The target is a DUF3892 domain-containing protein from Ignavibacteriota.

Target sequence: MFKVENNLQAGFKMSKWADFLISAIRYENELFKNSIAYLKVHPDLGTEIGAGYTWTKEEVINAMYDGKTFYTIIKEKTGEWKKGSIVALITRNGKSIITDSNSTDFDYFVNLREL

Starting binder sequence: NSKIEELIDEMEEAEDKMEILLEDGADADELAALDKVIDDLEEKIREIEEEDEENAERLARFREFIRRYREIYKILTSAYKAAKNQ

Modelled complex:
């Protein structure tokens, strides 16, 4: 039996998915939504999802260059987190792009909520 | 590949222009020019998609941007009409 205050019941996991998990994004310019400024990032603690903190796009990119892995997580209507997709870093014409989709020319995340 | 990069550059130029027009307002000539720019961008997308089906998947996001540009065009047109009626 679990309790409402226990975040573990909402985010229970069987194994670690990545080093970090991304739950939300904020665009640099909400008008065009072609570049990400901030992401909400959680440490993946194995059986649970850690507290979320706002990282800049640059901090995420730097962590990826250091070999850290990222997955997205999607909040379901029940309040539970679902495993999303792996995040890729793509460098094109001196620009760094982060995405969880096959579209490789812009920052783009499928189904992530906005901060 | 170089065509897509050129398209991205042109889209960025169009975005810069739209931002200026949103701040300053647009006259009739500027609205006509913007309409043509958006139409030309969409045509270029279509041409690249026709060249290779793999491009169609890659360019799907670009079509979302075109839809957004047309929404901005409507905003600018509405503002122009409102100012003209005063």
């Amino acid at each position: 039996m679990f309790k409402v205050e226990n975040n573990l019941q909402a985010g229970f996991k069987m194994s670690k998915w990545a080093d970090f998990l991304i739950s939300a994004i904020r665009y640099e310019n909400e008008l065009f939504k072609n570049s990400i400024a901030y992401l909400k990032v959680h440490p993946d603690l194995g059986t649970e999802i850690g507290a979320g903190y706002t990282w800049t796009k640059e901090e995420v990119i730097n962590a990826m260059y250091d070999g850290k892995t990222f997955y997205t997580i999607i909040k379901e209507k029940t309040g539970e987190w679902k495993k999303g997709s792996i995040v890729a870093l793509i460098t094109r014409n001196g620009k760094s792009i982060i995405t969880d989709s096959n579209s490789t020319d812009f920052d783009y995340f499928v189904n992530l909520r906005e901060l | 590949n170089s065509k897509i990069e050129e398209l991205i550059d042109e889209m960025e130029e169009a975005e810069d222009k739209m931002e200026i027009l949103l701040e300053d307002g647009a006259d009739a000539d500027e609205l006509a020019a913007l309409d043509k720019v958006i139409d030309d961008l969409e045509e270029k997308i279509r041409e690249i998609e026709e060249e290779d089906e793999e491009n169609a998947e890659r360019l799907a996001r670009f079509r979302e941007f075109i839809r957004r540009y047309r929404e901005i065009y409507k905003i600018l047109t509405s503002a122009y009409k409102a100012a003209k009626n005063q």

All structures and effects on binding described here are computed predictions, not measurements.

The first mutant, R61H, replaces a binder helix 3 arginine that hydrogen-bonds to the backbone of target K33 and rests on target Y108. Relative to the starting design, it weakens the predicted association. H61 instead contacts and hydrogen-bonds to target T104, while binder R68 leaves target F32. Histidine is probably too short to reach the original partners.

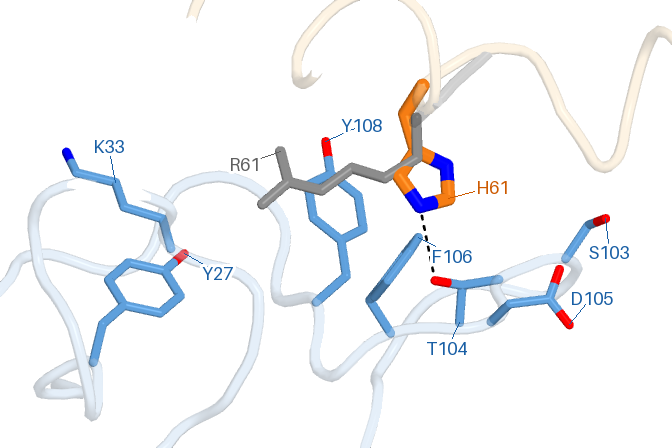
R61H near target K33, T104 and Y108, with the old side chain in gray, the new one in orange and target residues in blue. The close-ups each come from a single predicted structure, whose polar contacts are dashed; the text counts only contacts that most of the models share.

E19S/Y69R changes binder E19 in helix 1, which grazes target N29 and F32, and Y69 in helix 3, which lies against F32. Predicted affinity declines sharply, and no reliable binding mode emerges. Replacing an aromatic neighbor of F32 with a charged one may be costly, but the mutations are not separated.

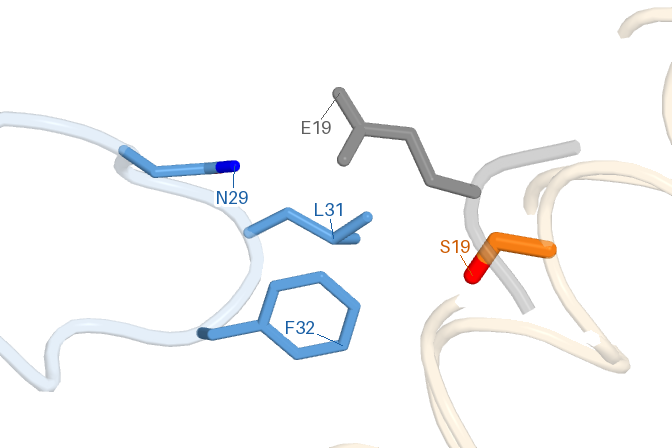
E19S, overlaid on the earlier pose, near target N29, L31 and F32.

E15F/E64I alters binder E15, which contacts target F32 and hydrogen-bonds to target N34, and E64, which only brushes target Y108. Modelled binding worsens greatly, leaving the binder's placement uncertain. Phenylalanine cannot supply the hydrogen bond, although E64I may also contribute.

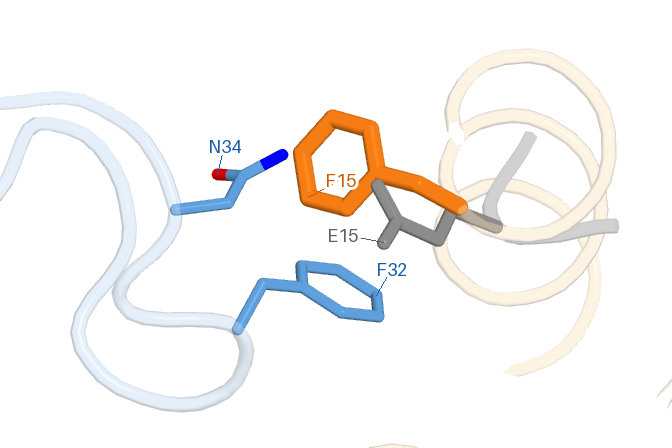
E15F near target F32 and N34.

M18F replaces a helix 1 methionine in contact with target F32. Relative to the current lead, still the starting design, it weakens the predicted association. The complex is not modelled with confidence. A rigid ring may fit around F32 less readily than a flexible methionine.

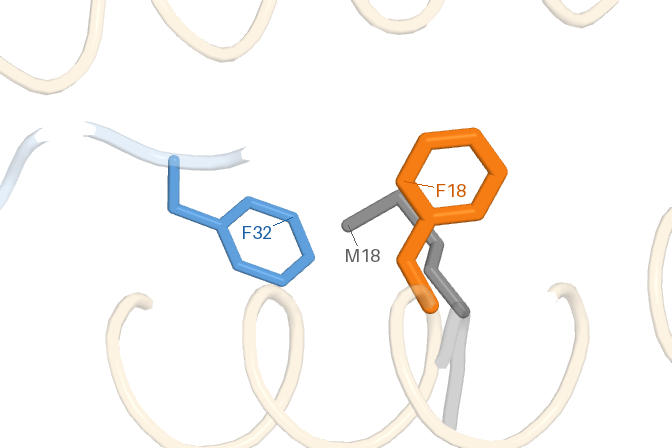
M18F, overlaid on the earlier pose, near target F32.

E15H changes only the glutamate that meets target F32 and N34. Predicted affinity falls steeply, with no dependable pose. Histidine can form hydrogen bonds, so polarity alone appears insufficient here, and reach and shape probably matter too.

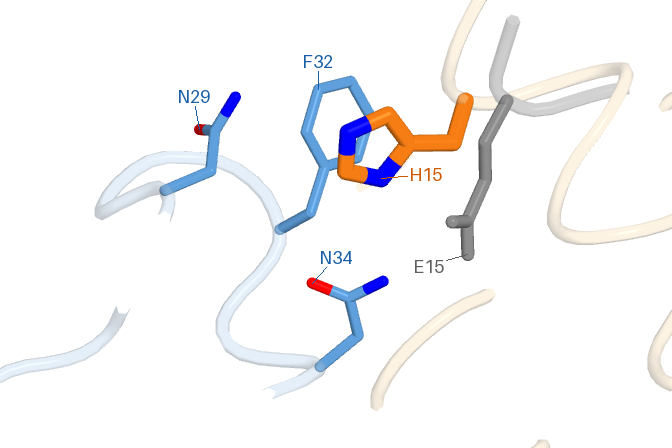
E15H near target N29, F32 and N34.

F62I/F65V shrinks two helix 3 phenylalanines: F62 lies against target D105 and F106, and F65 against target N34 and F106. Modelled binding improves, and this mutant becomes the current lead. Both new residues touch only F106. Binder E57 and R58 gain contact with target S103, while the E5 hydrogen bond to target N93, the R61 hydrogen bond to target K33 and the R58 packing against D105 disappear. Smaller side chains may let the helix settle differently, but neither mutation can be credited alone.

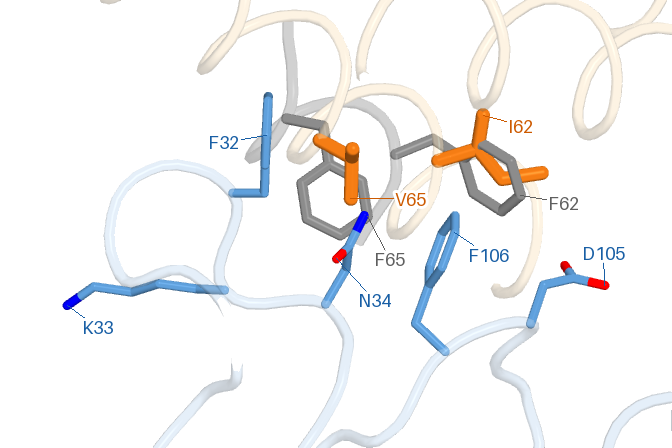
F62I/F65V near target N34, D105 and F106.

I8N/I72Y replaces binder I8 in helix 1, which rests on target D105 and F106, and I72 in helix 3, which rests on target L31 and F32. Relative to the current lead, it greatly weakens the predicted association, and no credible complex results. Either added polarity beside F106 or added bulk beside L31 and F32 could be responsible.

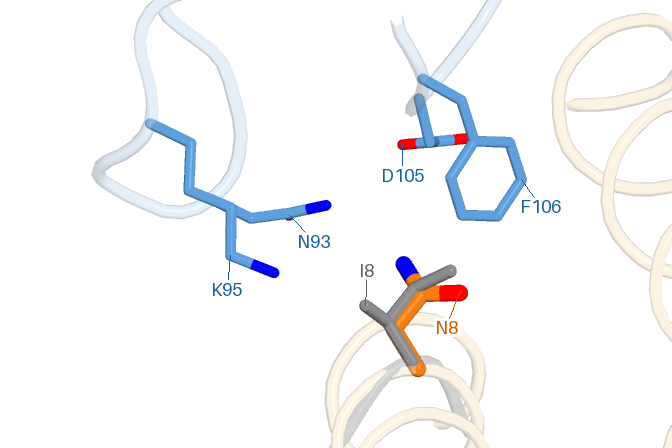
I8N, overlaid on the earlier pose, near target K95, D105 and F106.

E19L/R58V changes binder E19, now against target F32, and R58 in helix 3, which forms a salt bridge with target D105 and touches target S103 and the similarly charged R92. Predicted affinity drops sharply, and the pose is unresolved. Valine cannot form the salt bridge, a plausible cause, though E19L is not tested separately.

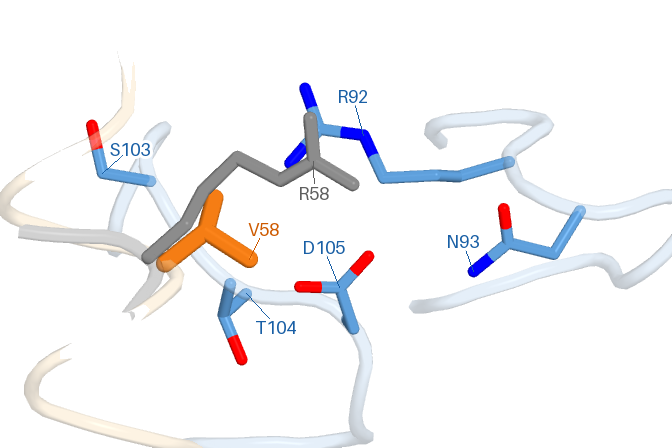
R58V, overlaid on the earlier pose, near target R92, S103 and D105.

E15P/I72T alters the binder glutamate at target F32 and N34 and the isoleucine at target L31 and F32. Modelled binding is much worse, without a trustworthy placement. Proline probably distorts helix 1 and offers N34 no side-chain partner, while threonine reduces the nonpolar surface at position 72.

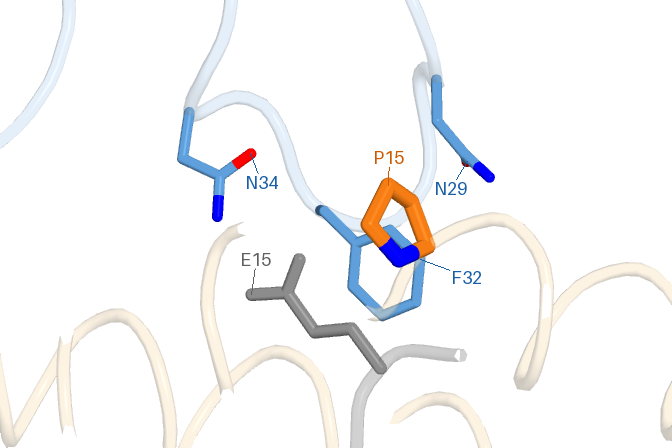
E15P, overlaid on the earlier pose, near target N29, F32 and N34.

E15Q converts the same glutamate, against target F32 and hydrogen-bonded to N34, into its amide. Relative to the current lead, it strengthens the predicted association and is carried forward. Q15 preserves both interactions. Binder M11 gains contact with target F106, L22 with F32 and R58 with target D105, while I62 slips away from F106. Unlike phenylalanine, histidine or proline, glutamine keeps the shape of glutamate, and it probably benefits from placing no charge beside an aromatic ring.

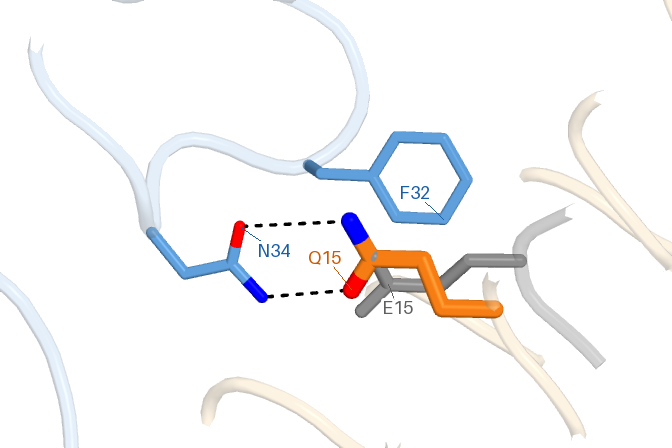
E15Q near target F32 and N34.

E12D/R61I changes binder E12 in helix 1, which forms a salt bridge with target K95, and R61, which lies on target Y108. Predicted affinity is essentially unchanged, and the current lead stays. D12 retains the salt bridge and I61 the Y108 contact, although binder R58 packs less closely against target D105. With its hydrogen bond to target K33 already absent, position 61 may need only to cover Y108, which H61 does not do.

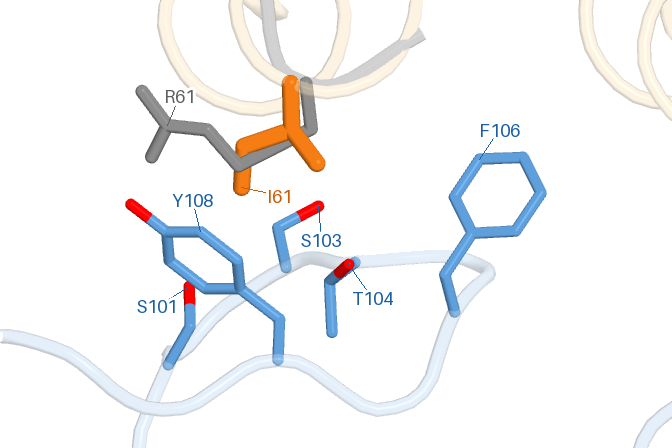
R61I near target T104, F106 and Y108.

E5K/I62Y reverses the charge of binder E5, which now has no steady target contact, and enlarges I62, which skims target D105 and F106. Modelled binding worsens greatly, and no convincing pose is found. These marginal contacts do not explain the loss, though crowding by tyrosine is possible.

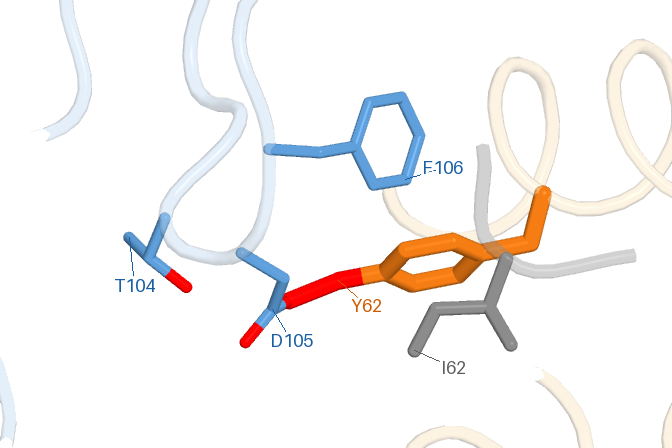
I62Y near target T104, D105 and F106.

I48L/V65Q changes binder I48 in helix 2, which has no stable contact with the target, and V65, which touches target F106. Relative to the current lead, it strengthens the predicted association and takes over as lead. L48 remains off the interface. Q65 hydrogen-bonds to the backbone of target F32 and lies against target N34 and F106, while binder M11 leaves F106. An amide that reaches the loop backbone is the likelier source of the gain, but an indirect effect of I48L is not excluded.

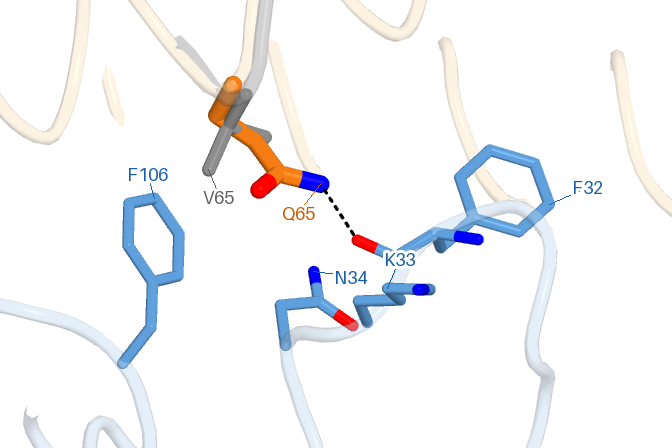
V65Q near target F32, N34 and F106.

R58K/Q65E changes the binder arginine that contacts target R92 and forms a salt bridge with D105, and the glutamine bonded to the target F32 backbone. Predicted affinity declines steeply, and the binding mode is uncertain. Glutamate cannot donate a hydrogen bond to a backbone carbonyl, and lysine is shorter than arginine; either could matter.

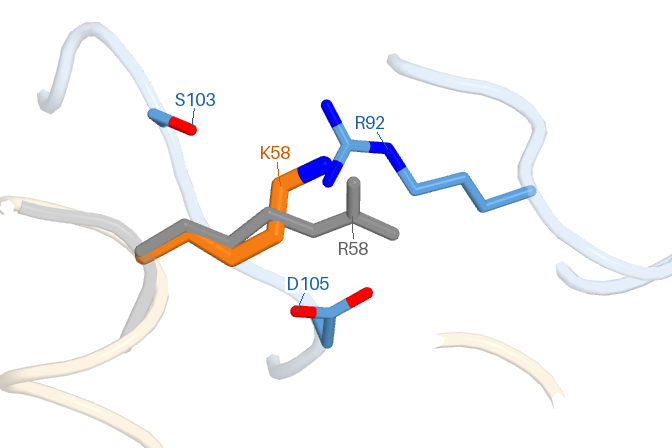
R58K, overlaid on the earlier pose, near target R92, S103 and D105.

R58A alone removes the side chain that meets target R92 and D105. Modelled binding worsens. A58 makes only a backbone-to-backbone hydrogen bond with target S103. The salt bridge to D105 apparently outweighs any repulsion between the arginine and R92.

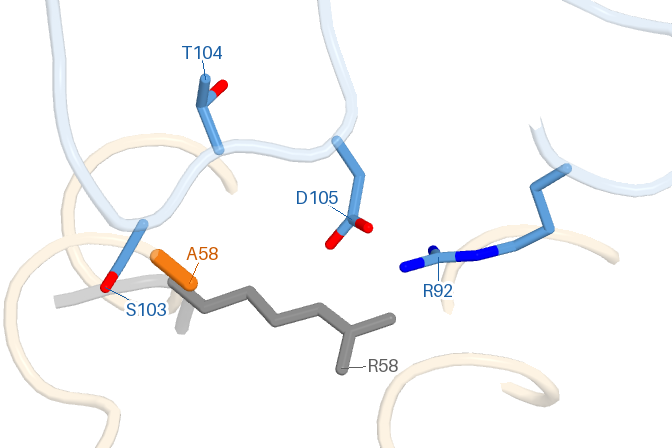
R58A near target R92, S103 and D105.

I8K/R58K places lysines at binder I8, which rests on target D105 and F106, and at R58, the salt-bridge partner of D105. Relative to the current lead, it greatly weakens the predicted association. K8 takes over the salt bridge but loses F106 and approaches the positive target R92, while K58 merely touches D105. Binder E5 moves near D105, another like-charge pairing, and I75 reaches target L31. A relocated salt bridge seems not to compensate for the lost packing and added repulsion.

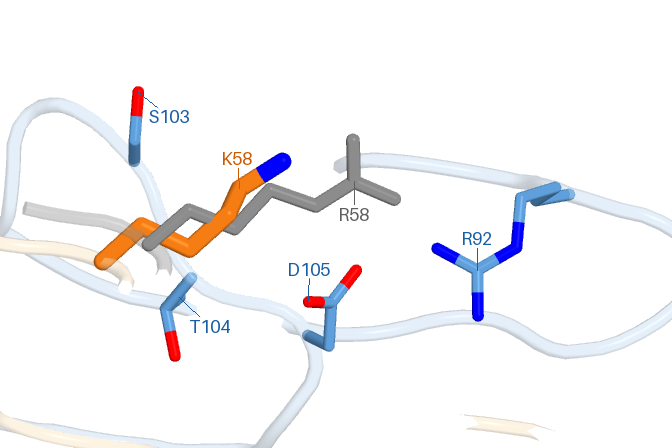
R58K near target R92, S103 and D105.

R58L substitutes a nonpolar side chain for the arginine at target R92 and D105. Predicted affinity falls sharply. L58 lies against target S103 and T104, and binder Q65 loses contact with target F106. The salt bridge is again missing, and leucine may fare worse than alanine because its bulk also shifts helix 3.

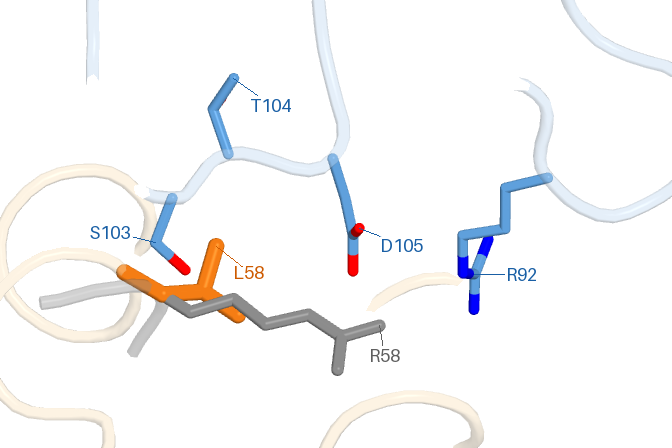
R58L near target S103, T104 and D105.

E12W/L22M changes binder E12, paired with target K95, and L22 in helix 1, which touches target L31 and F32. Modelled binding holds about level, and the mutations are not retained. W12 lies across target N34, K95 and F106, whereas M22 keeps only L31. Binder M11 regains F106, I75 reaches L31, and E5 makes a backbone hydrogen bond with target N93. The added contacts may offset the lost salt bridge and F32 contact.

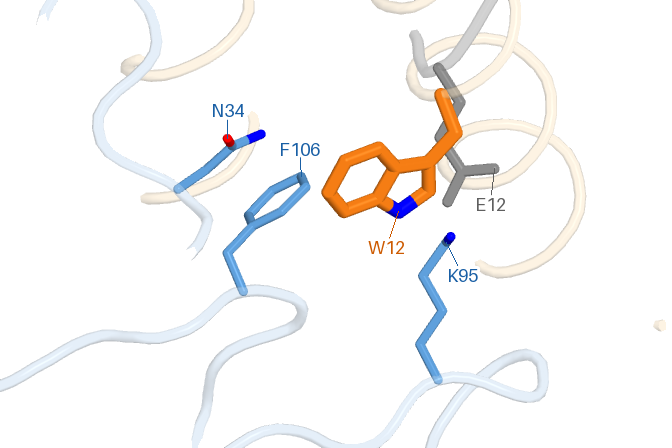
E12W near target N34, K95 and F106.

I72V shortens the binder isoleucine that rests on target L31 and F32. Relative to the current lead, it does not appreciably alter the predicted association, and the lead stands. V72 keeps F32, while binder I75 takes up contact with L31, which probably compensates for the missing methyl group.

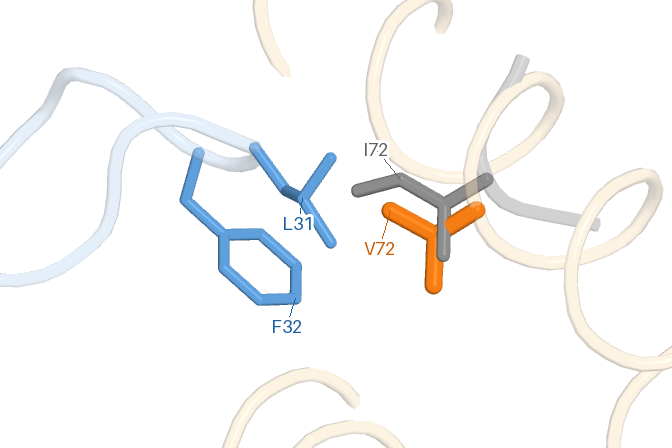
I72V near target L31 and F32.

The best design overall carries E15Q/I48L/F62I/F65Q. It is predicted to bind far better than the starting design, with a confidently modelled interface.

Final binder sequence: NSKIEELIDEMEEAQDKMEILLEDGADADELAALDKVIDDLEEKIRELEEEDEENAERLARIREQIRRYREIYKILTSAYKAAKNQ

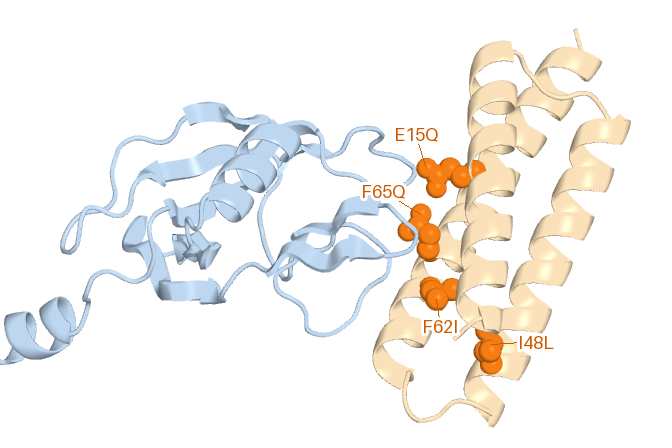
The whole final complex, with the target in pale blue, the binder in pale orange and side chains that differ from the start as orange spheres.

The predictions favor a binder whose helices 1 and 3 enclose the target loop at L31 and F32 and also cover D105 and F106. Binder M18, E19, L22, R68, Y69 and I72 surround F32, with flexible methionine preferred over phenylalanine at 18 and either isoleucine or valine accepted at 72. Glutamine is favored at 15, where it hydrogen-bonds to target N34, and apparently at 65, where it bonds to the F32 backbone. Position 58 calls for arginine paired with target D105, as no replacement tried matches it. Paired mutations suggest keeping a nonpolar residue at 8 against F106 and a modest side chain at 62. Positions 12 and 61 appear more tolerant, provided they still engage target K95 and Y108, respectively.

The predictions disfavor rings or proline at 15, histidine at 61 and loss of R58. Polar residues at 8, glutamate at 65, arginine at 69, and tyrosine at 62 or 72 also seem best avoided, although each is tested only alongside another mutation.